The target is a hemerythrin HHE cation binding domain-containing protein from Maricaulis.

Target sequence: MFDTRFDPMDQINLMQENVLDCLGSAVENTLSSVRGAAAFQRGIDQLDRLSAFKADHVYAPLSADPLAREYVAHLDEQLLDLMARIDVLRTHVELGLEVGSDNAEGMADSLLALVRQLRISFSREAALIPVYAAWQERAPLHTAPPRELQLAGAHL

Starting minibinder sequence: SEILKALLKEYLPKVRKYFIKRMGGPSEEAEEAYEEWIKEELKNPAFIALFMLWAPYIIALRA

In silico complex, binder last:
Amino acid sequence: MFDTRFDPMDQINLMQENVLDCLGSAVENTLSSVRGAAAFQRGIDQLDRLSAFKADHVYAPLSADPLAREYVAHLDEQLLDLMARIDVLRTHVELGLEVGSDNAEGMADSLLALVRQLRISFSREAALIPVYAAWQERAPLHTAPPRELQLAGAHL
Amino acid sequence: SEILKALLKEYLPKVRKYFIKRMGGPSEEAEEAYEEWIKEELKNPAFIALFMLWAPYIIALRA
Repeated sequence: MFDTRFDPMDQINLMQENVLDCLGSAVENTLSSVRGAAAFQRGIDQLDRLSAFKADHVYAPLSADPLAREYVAHLDEQLLDLMARIDVLRTHVELGLEVGSDNAEGMADSLLALVRQLRISFSREAALIPVYAAWQERAPLHTAPPRELQLAGAHL
Repeated sequence: SEILKALLKEYLPKVRKYFIKRMGGPSEEAEEAYEEWIKEELKNPAFIALFMLWAPYIIALRA
């Protein structure tokens, strides 16, 4: 139980930075260019990989705790909105020909907003999720929070 | 509620520190994004309950 939490959190941080790097490259090269569209697609592929990794290594272990599961669902609600906007943008990039120079500025604004919102979402996760890993390093017998604190939390 | 205020006063600075670090360091954008987020999360009963349950564990967060 001890080592597994550190490994997933380090990998998540790396994958988050990879997503932002790819999408940042797409911003720099513009979505209307071959290089920018390719960077955008790589960023989406990495985001899909990150989502699957989090589901397997963060959400699944937390699903047994009703409070943790409820809060994770709250965080995912915002990500689902971002994914819907990503899908719209991905469709426009794939069609290519429908997005002439007249629409390039709107797509660039949409991508920039998406990157900003992803960075904020990733930063929220980074601030909260590593608590398990840090707790396990401090408390060798990690089975439950102290009984007094656990009962106090349950009565809120 | 005084226990909650004491816990938040002690532990929210660590949450803020990690958030700002992931945003690339202090900036007006990072500060505003944090304040907007925490203002809403403090209204969320699930956040408060989870935070209270995990308060001792948040002390273990590394700088």

All structures and effects described here come from computation, and none has been measured by experiment.

The first variant combines W37D in the binder's second helix with A46E in its third. Trp37 packs against target Arg124 and Leu128, and Ala46 against target Glu70. The pair is predicted to weaken binding greatly relative to the parent sequence, meaning the best design so far, here the starting one. The variant has no reliable placement on the target. Losing a broad aromatic surface and putting an acid beside Glu70 could each be responsible.

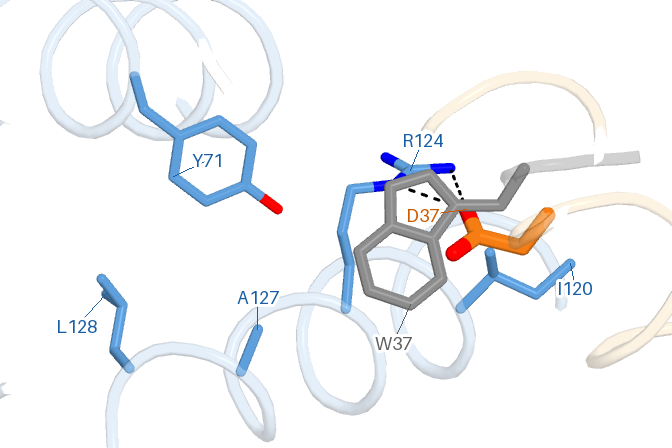
Close-up of W37D near target Arg124, Ala127 and Leu128, with the old side chain gray, the new one orange and target residues blue. Here and below, any dashes link polar atoms that lie close in one sampled model; only those that persist from model to model count as bonds in the text.

F19L and E29A are tested together. Phe19, in the binder's first helix, lies against target Ser123 and Arg124, while Glu29, in the second, only grazes target Arg116. This variant ranks far worse, and its position on the target is uncertain. Leucine may be too small to replace the flat ring, although the swap at position 29 could also contribute.

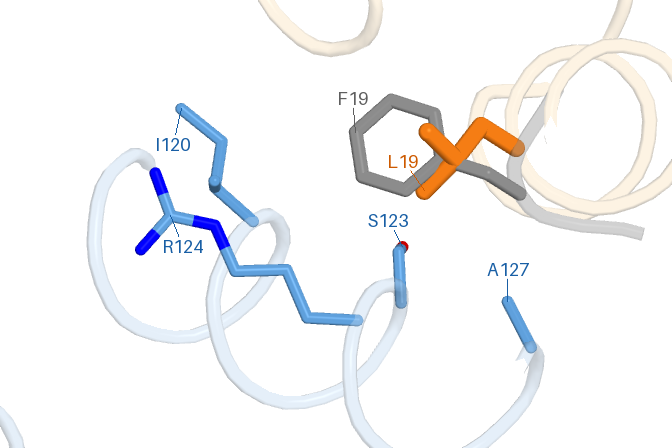
Close-up of F19L with target Ile120, Ser123, Arg124 and Ala127.

L61M alters a residue near the end of the binder's third helix that brushes target Pro130 and Val131. Predicted binding is essentially unchanged, and the parent sequence stays. Methionine makes only glancing contact with target Ala133, which suggests that either hydrophobic side chain is peripheral in this arrangement.

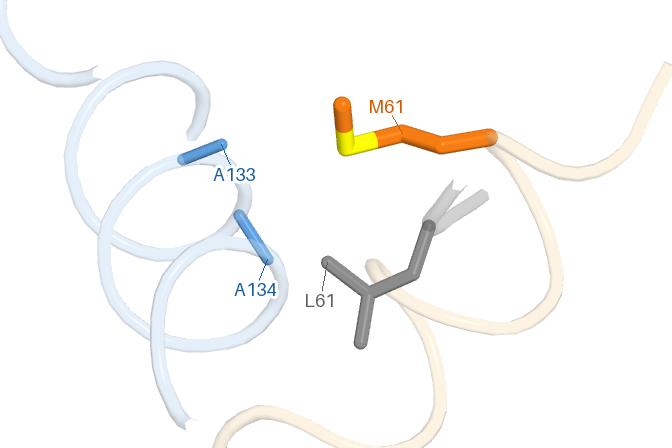
Close-up of L61M with target Ala133 and Ala134.

Two swaps in the binder's third helix follow, W54L and I59K. Trp54 rests on target Val131, whereas Ile59 has no persistent target contact. Together they are predicted to diminish binding. No dependable complex emerges. Leucine may cover Val131 less well than an aromatic ring does, but an indirect effect of Lys59 cannot be excluded.

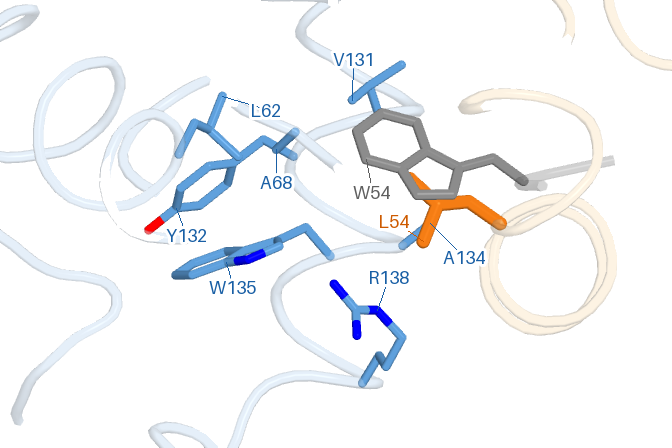
Close-up of W54L with target residues including Val131, Ala134 and Trp135.

The next variant carries R22Q and E29D. Arg22, in the binder's first helix, hydrogen-bonds to target Asn13 and Gln16 and packs on Ser123 and Ala126, while binder Glu29 skims target Arg116. The variant ranks about level with the parent sequence and is not adopted. Gln22 lies against target Phe122, Ser123 and Ala126 without the hydrogen bonds, and Asp29 forms a salt bridge with Arg116. Binder Leu53 also reaches target Leu67, while binder Glu41 loses its hydrogen bond to target His74. These gains and losses may cancel.

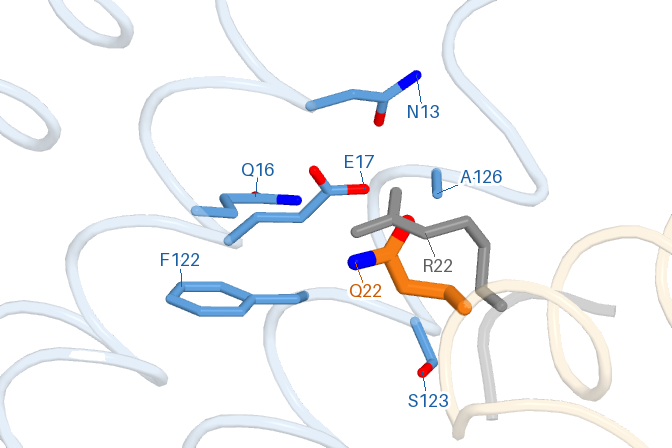
Close-up of R22Q with target residues including Asn13, Gln16, Ser123 and Ala126.

Y57L replaces a tyrosine in the binder's third helix that packs against target Pro145. The swap is predicted to strengthen binding and enters the parent sequence. Leu57 itself has no steady contact, but the binder shifts. Its Lys14 now meets target Pro130, and its Tyr18 meets Ile129 and Pro130, while its Trp37 leaves target Leu128. The benefit probably comes indirectly, with the smaller side chain letting the first helix settle against this hydrophobic patch.

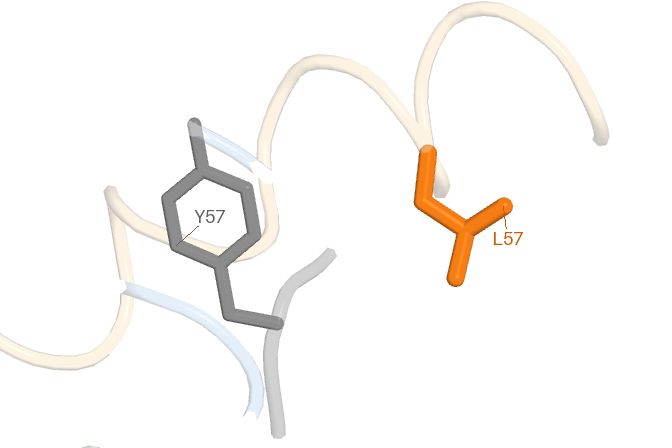
Close-up of Y57L, with no target residue near enough to be drawn.

K9P is then paired with E41D. Lys9, in the binder's first helix, makes no lasting target contact, and Glu41, in the second, both hydrogen-bonds to and packs against target Tyr71. Predicted binding weakens sharply, and the binder cannot be placed with confidence. Proline tends to disrupt helices and aspartate has a shorter reach than glutamate, so either swap is a plausible cause.

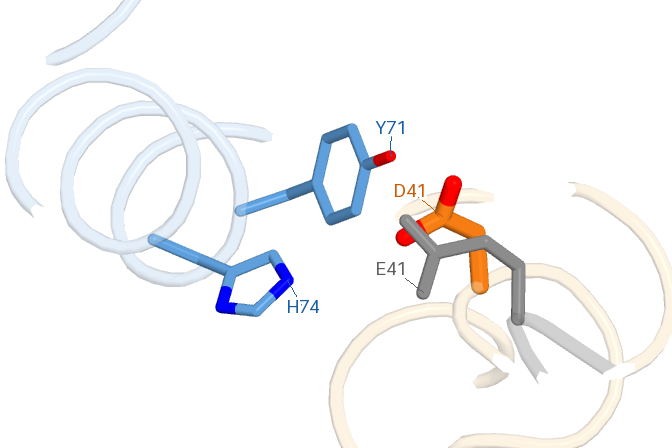
Close-up of E41D with target Tyr71 and His74.

W54Y exchanges one aromatic residue for another where the binder's Trp54 now covers target Pro130, Val131 and Ala134. The variant ranks far worse than the parent sequence. It yields no trustworthy complex, so there are no new contacts to explain why tyrosine fares poorly in this background.

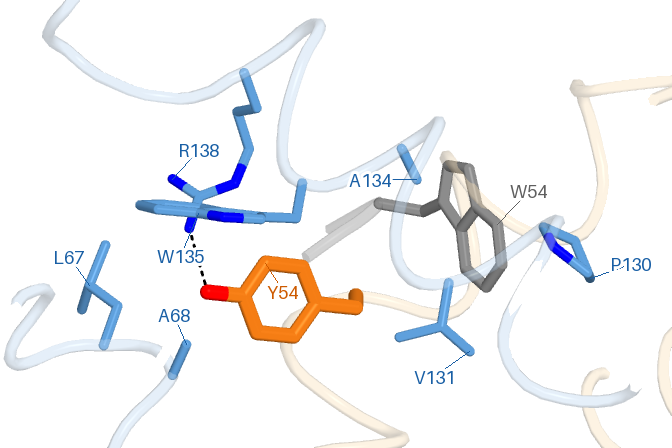
Close-up of W54Y with target residues including Pro130, Val131 and Ala134.

E41D is next tested alone, shortening the binder side chain that hydrogen-bonds to and lies against target Tyr71. It is predicted to diminish binding severely, again leaving the placement uncertain. This swap is therefore enough for a large loss without K9P. Because the charge is preserved, the likely requirement is glutamate's extra length, although aspartate's lower preference for helices may also matter.

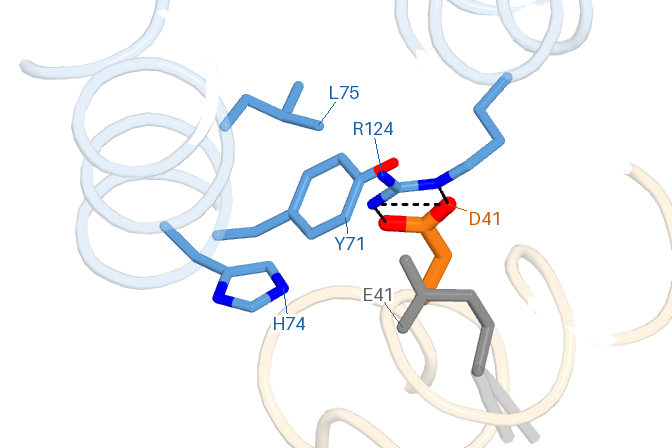
Close-up of E41D with target Tyr71, His74, Leu75 and Arg124.

Another variant introduces two methionines, F19M and A49M. Binder Phe19 packs on target Ser123, Arg124 and Ala127, and Ala49, in the binder's third helix, lightly touches target Leu67. It ranks much worse, with no well-defined binding arrangement. A flexible chain may substitute poorly for the ring, as the F19L result also suggests, but Met49 could equally crowd Leu67.

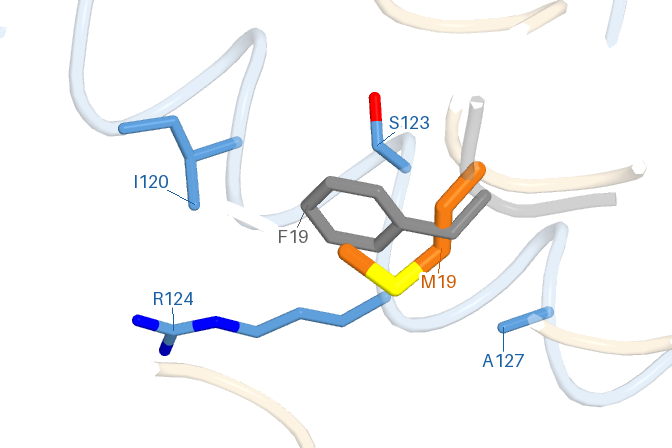
Close-up of F19M with target Ile120, Ser123, Arg124 and Ala127.

K14E is combined with W54Y. Lys14, in the binder's first helix, rests on target Pro130, and binder Trp54 spans target Pro130, Val131 and Ala134. The combination is predicted to boost binding greatly, and both swaps join the parent sequence. Tyr54 keeps the tryptophan's partners, while Glu14 only brushes Pro130. In the binder's third helix, Ala49 packs on target Leu67, Leu50 forms a backbone-to-backbone hydrogen bond with it, and Met52 moves off it. Binder Leu57 now reaches target Ala134.

Since W54Y alone ranked far worse against the same parent sequence, K14E makes the difference between the two variants. It may act by itself or only together with tyrosine, and its own slight contact does not explain the gain.

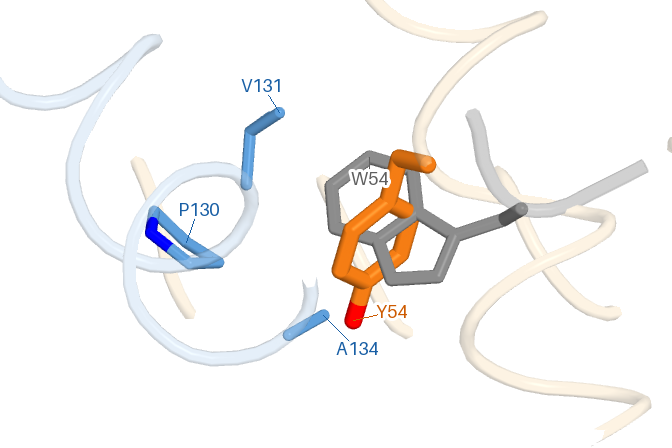
Close-up of W54Y with target Pro130, Val131 and Ala134.

Y54R puts a charged side chain where the binder's Tyr54 lies over target Pro130, Val131 and Ala134. A large weakening of binding is predicted. Arg54 hydrogen-bonds to the Val131 backbone and packs on Ala134, but the binder moves. Its Tyr11 loses both a hydrogen bond to the target's Ala127 backbone and contact with Val131, and its Val15 leaves target Ala126. Some new packing appears elsewhere, yet arginine seems a poor substitute for a ring on this nonpolar surface.

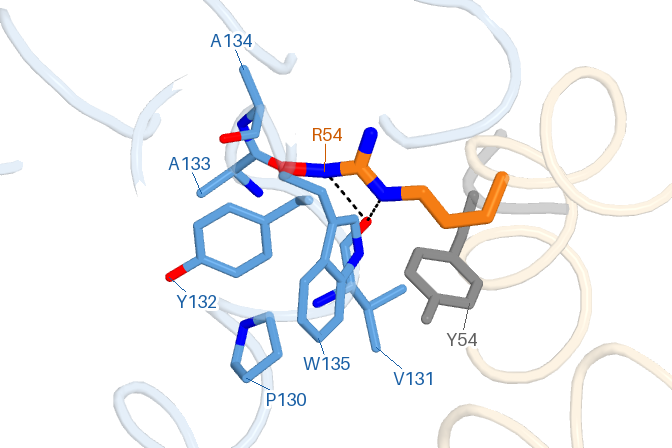
Close-up of Y54R with target residues including Pro130, Val131 and Ala134.

Y11F and R22F both fall in the binder's first helix. Tyr11 hydrogen-bonds to the backbone of target Ala127 and packs on Pro130 and Val131. Arg22 now has a salt bridge with target Glu125, hydrogen bonds to Asn13 and the Phe122 backbone, a bond from its own backbone to Arg119, and packing on Ser123. The variant ranks far worse. The binder shifts, with Phe11 still on Pro130 and Val131 and Phe22 against Asn13, Ser123 and Ala126. Neither ring can supply the original polar bonds, which probably accounts for the loss, though their shares cannot be separated.

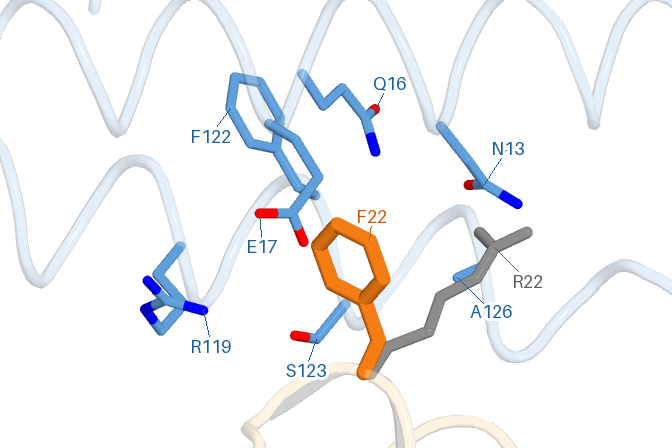
Close-up of R22F with target residues including Asn13, Phe122, Ser123 and Ala126.

The following variant makes the swaps W37Y and Y54I. Binder Trp37 lies on target Arg124 and Ala127, and binder Tyr54 on target Pro130, Val131 and Ala134. Binding is predicted to weaken substantially. Tyr37 retains the tryptophan's partners, but Ile54 packs on target Ala134 and Trp135, away from Pro130 and Val131. The binder shifts, and its Tyr11 and Val15 lose the same contacts as with Y54R. That resemblance points toward position 54, without clearing W37Y.

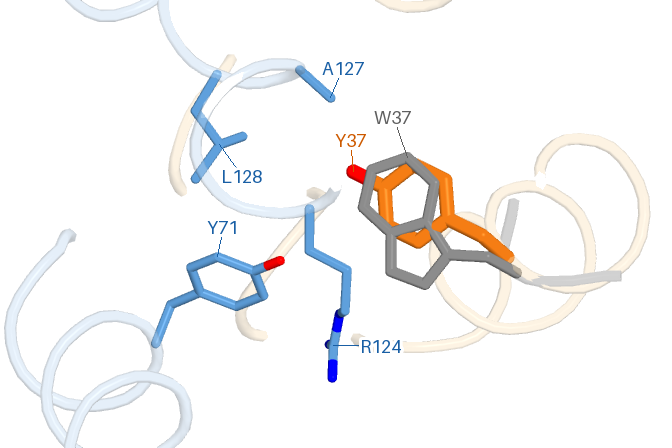
Close-up of W37Y with target Tyr71, Arg124, Ala127 and Leu128.

Y18F is tested with L50I. Tyr18, in the binder's first helix, packs on target Ala126, Ile129 and Pro130. Leu50, in the third, sits among target Ala68, Tyr71, Ala127, Leu128 and Val131 and shares a backbone hydrogen bond with Leu67. These conservative swaps rank far worse. Phe18 loses Ile129, while Ile50 loses Ala127, Leu128 and the backbone bond. Binder Tyr11 also gives up its bond to Ala127. Isoleucine branches closer to the backbone and may fit this pocket poorly, although Y18F could contribute.

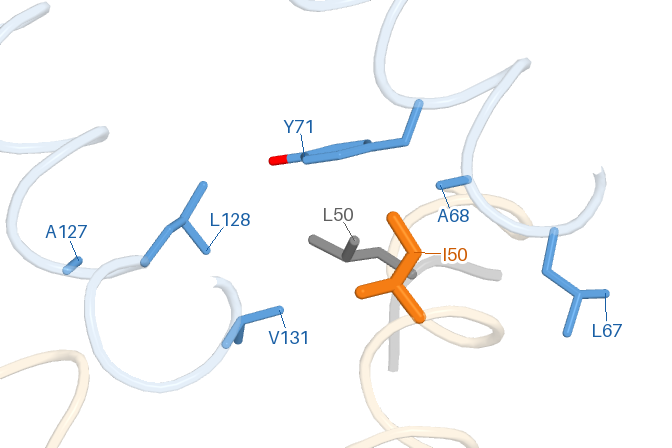
Close-up of L50I with target Leu67, Ala68, Tyr71, Ala127, Leu128 and Val131.

R22F returns alongside M23L. Binder Arg22 holds its polar network around target Asn13, Phe122 and Glu125. Its neighbor Met23 packs on target Arg119, Ile120 and Ser123, and its backbone hydrogen-bonds to Ser123. The pair is predicted to diminish binding markedly. Phe22 packs broadly on target Asn13, Phe122, Ser123, Ala126 and Ile129, and both positions keep the bonds made by their own backbones. However, the arginine's side-chain bonds are gone, Leu23 misses Ile120, and binder Tyr18 leaves target Pro130. The added packing apparently cannot offset these losses.

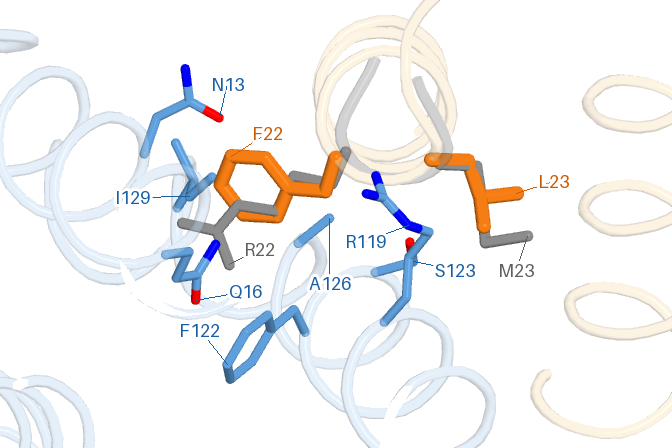
Close-up of R22F and M23L with target residues including Asn13, Arg119, Phe122 and Ser123.

R22L and L57M alter the binder's first and third helices. Arg22 bonds to target Asn13, Arg119, Phe122 and Glu125, while Leu57 now lies against target Ala134, Trp135 and Arg138. Against the parent sequence, this variant ranks much worse. Leu22 merely packs on target Ser123 and Ala126, and Met57 trades Trp135 for Glu137. Binder Tyr54 gains a hydrogen bond to target Asp65, but binder Leu50 loses its backbone bond to target Leu67. As in the R22F variants, the missing polar network is a likely cause, though each also carries another swap.

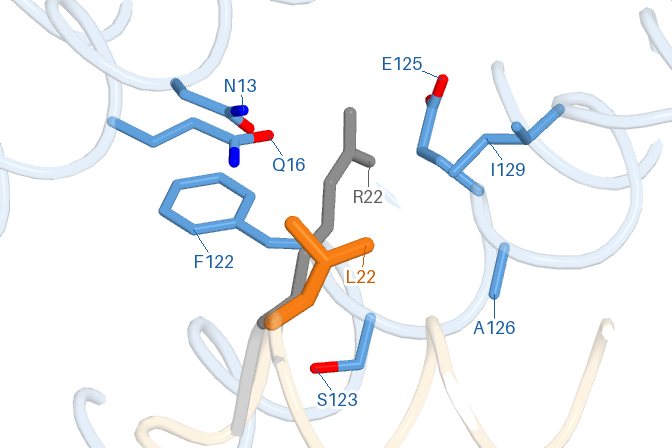
Close-up of R22L with target residues including Asn13, Ser123, Glu125 and Ala126.

Y18K and P56K introduce two lysines. Binder Tyr18 covers target Ala126, Ile129 and Pro130, whereas Pro56, in the binder's third helix, has no stable target contact. The swaps are predicted to strengthen binding, and both are carried forward. Lys18 still packs on Ala126 and Ile129, presumably through its hydrocarbon stem, and Lys56 forms a salt bridge with Asp65 in a target loop. Binder Met52 regains target Leu67, while binder Tyr11 leaves target Val131 and binder Tyr54 leaves Ala134. The new charge pair and the removal of a helical proline are plausible benefits, but neither swap is tested alone.

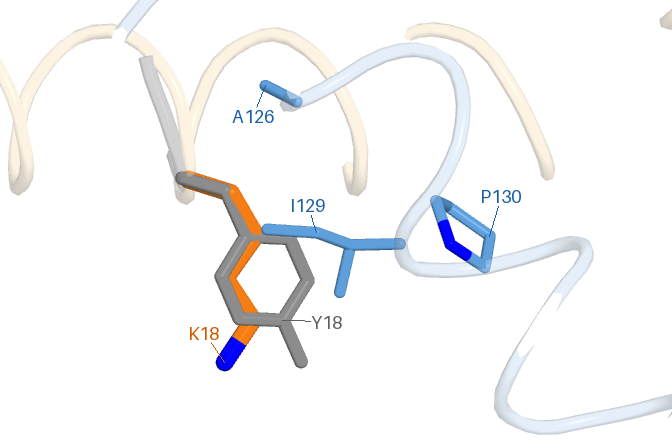
Close-up of Y18K with target Ala126, Ile129 and Pro130.

Y11I replaces the binder tyrosine that hydrogen-bonds to the backbone of target Ala127 and packs on Pro130. The swap is predicted to weaken binding greatly and is discarded. Ile11 has no sustained target contact, and the binder shifts. Despite some new contacts along the first helix, binder Glu14 leaves Pro130 and binder Val15 leaves target Ala126 and Ala127. Tyrosine's reach and hydroxyl group probably hold this helix in place, consistent with the Y11F variant.

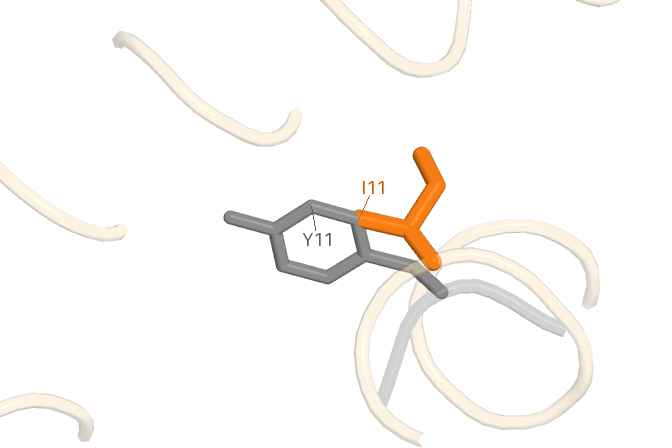
Close-up of Y11I, with no target residue near enough to be drawn.

The best design overall carries K14E, Y18K, W54Y, P56K and Y57L. It ranks far better than the starting design, and its interface is predicted with confidence.

Final sequence: SEILKALLKEYLPEVRKKFIKRMGGPSEEAEEAYEEWIKEELKNPAFIALFMLYAKLIIALRA

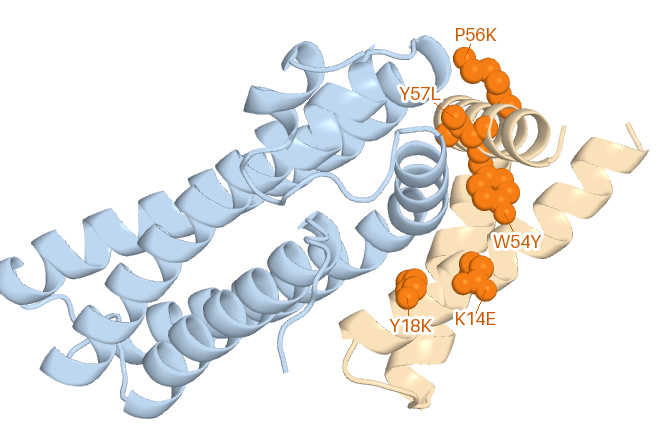
The whole final complex, with the target pale blue, the binder pale orange and side chains that differ from the start shown as orange spheres.

The predictions favor a binder that covers the target's helical surface from Ser123 to Val131 and the adjoining patch of Leu67, Ala68 and Tyr71. In this design, the packing comes chiefly from aromatic side chains at binder positions 19, 37 and 54, together with Val15, Met23, Phe47 and a leucine at 50 that spans both patches. Binder Leu57 and Leu61 extend the interface toward target Ala134 and Arg138. Tyrosine at binder position 54 is favored in the company of Glu14.

Polar side chains need the reach to meet specific partners. The clearest cases are binder Tyr11, bonded to the target's Ala127 backbone, and binder Glu41, bonded to target Tyr71. Paired swaps also support binder Arg22 near target Asn13 and Glu125, although a glutamine variant was tolerated early on, and binder Lys56 opposite target Asp65, with lysine accepted at position 18.

Single swaps argue against isoleucine at binder position 11, aspartate at 41 and arginine at 54, and they favor leucine over tyrosine at 57. With less certainty, the predictions disfavor nonpolar residues at 22, isoleucine at 50, and loss of the rings at 19 and 37. Even chemically conservative swaps can carry a large predicted cost, so each needs to be judged in the sequence that will carry it.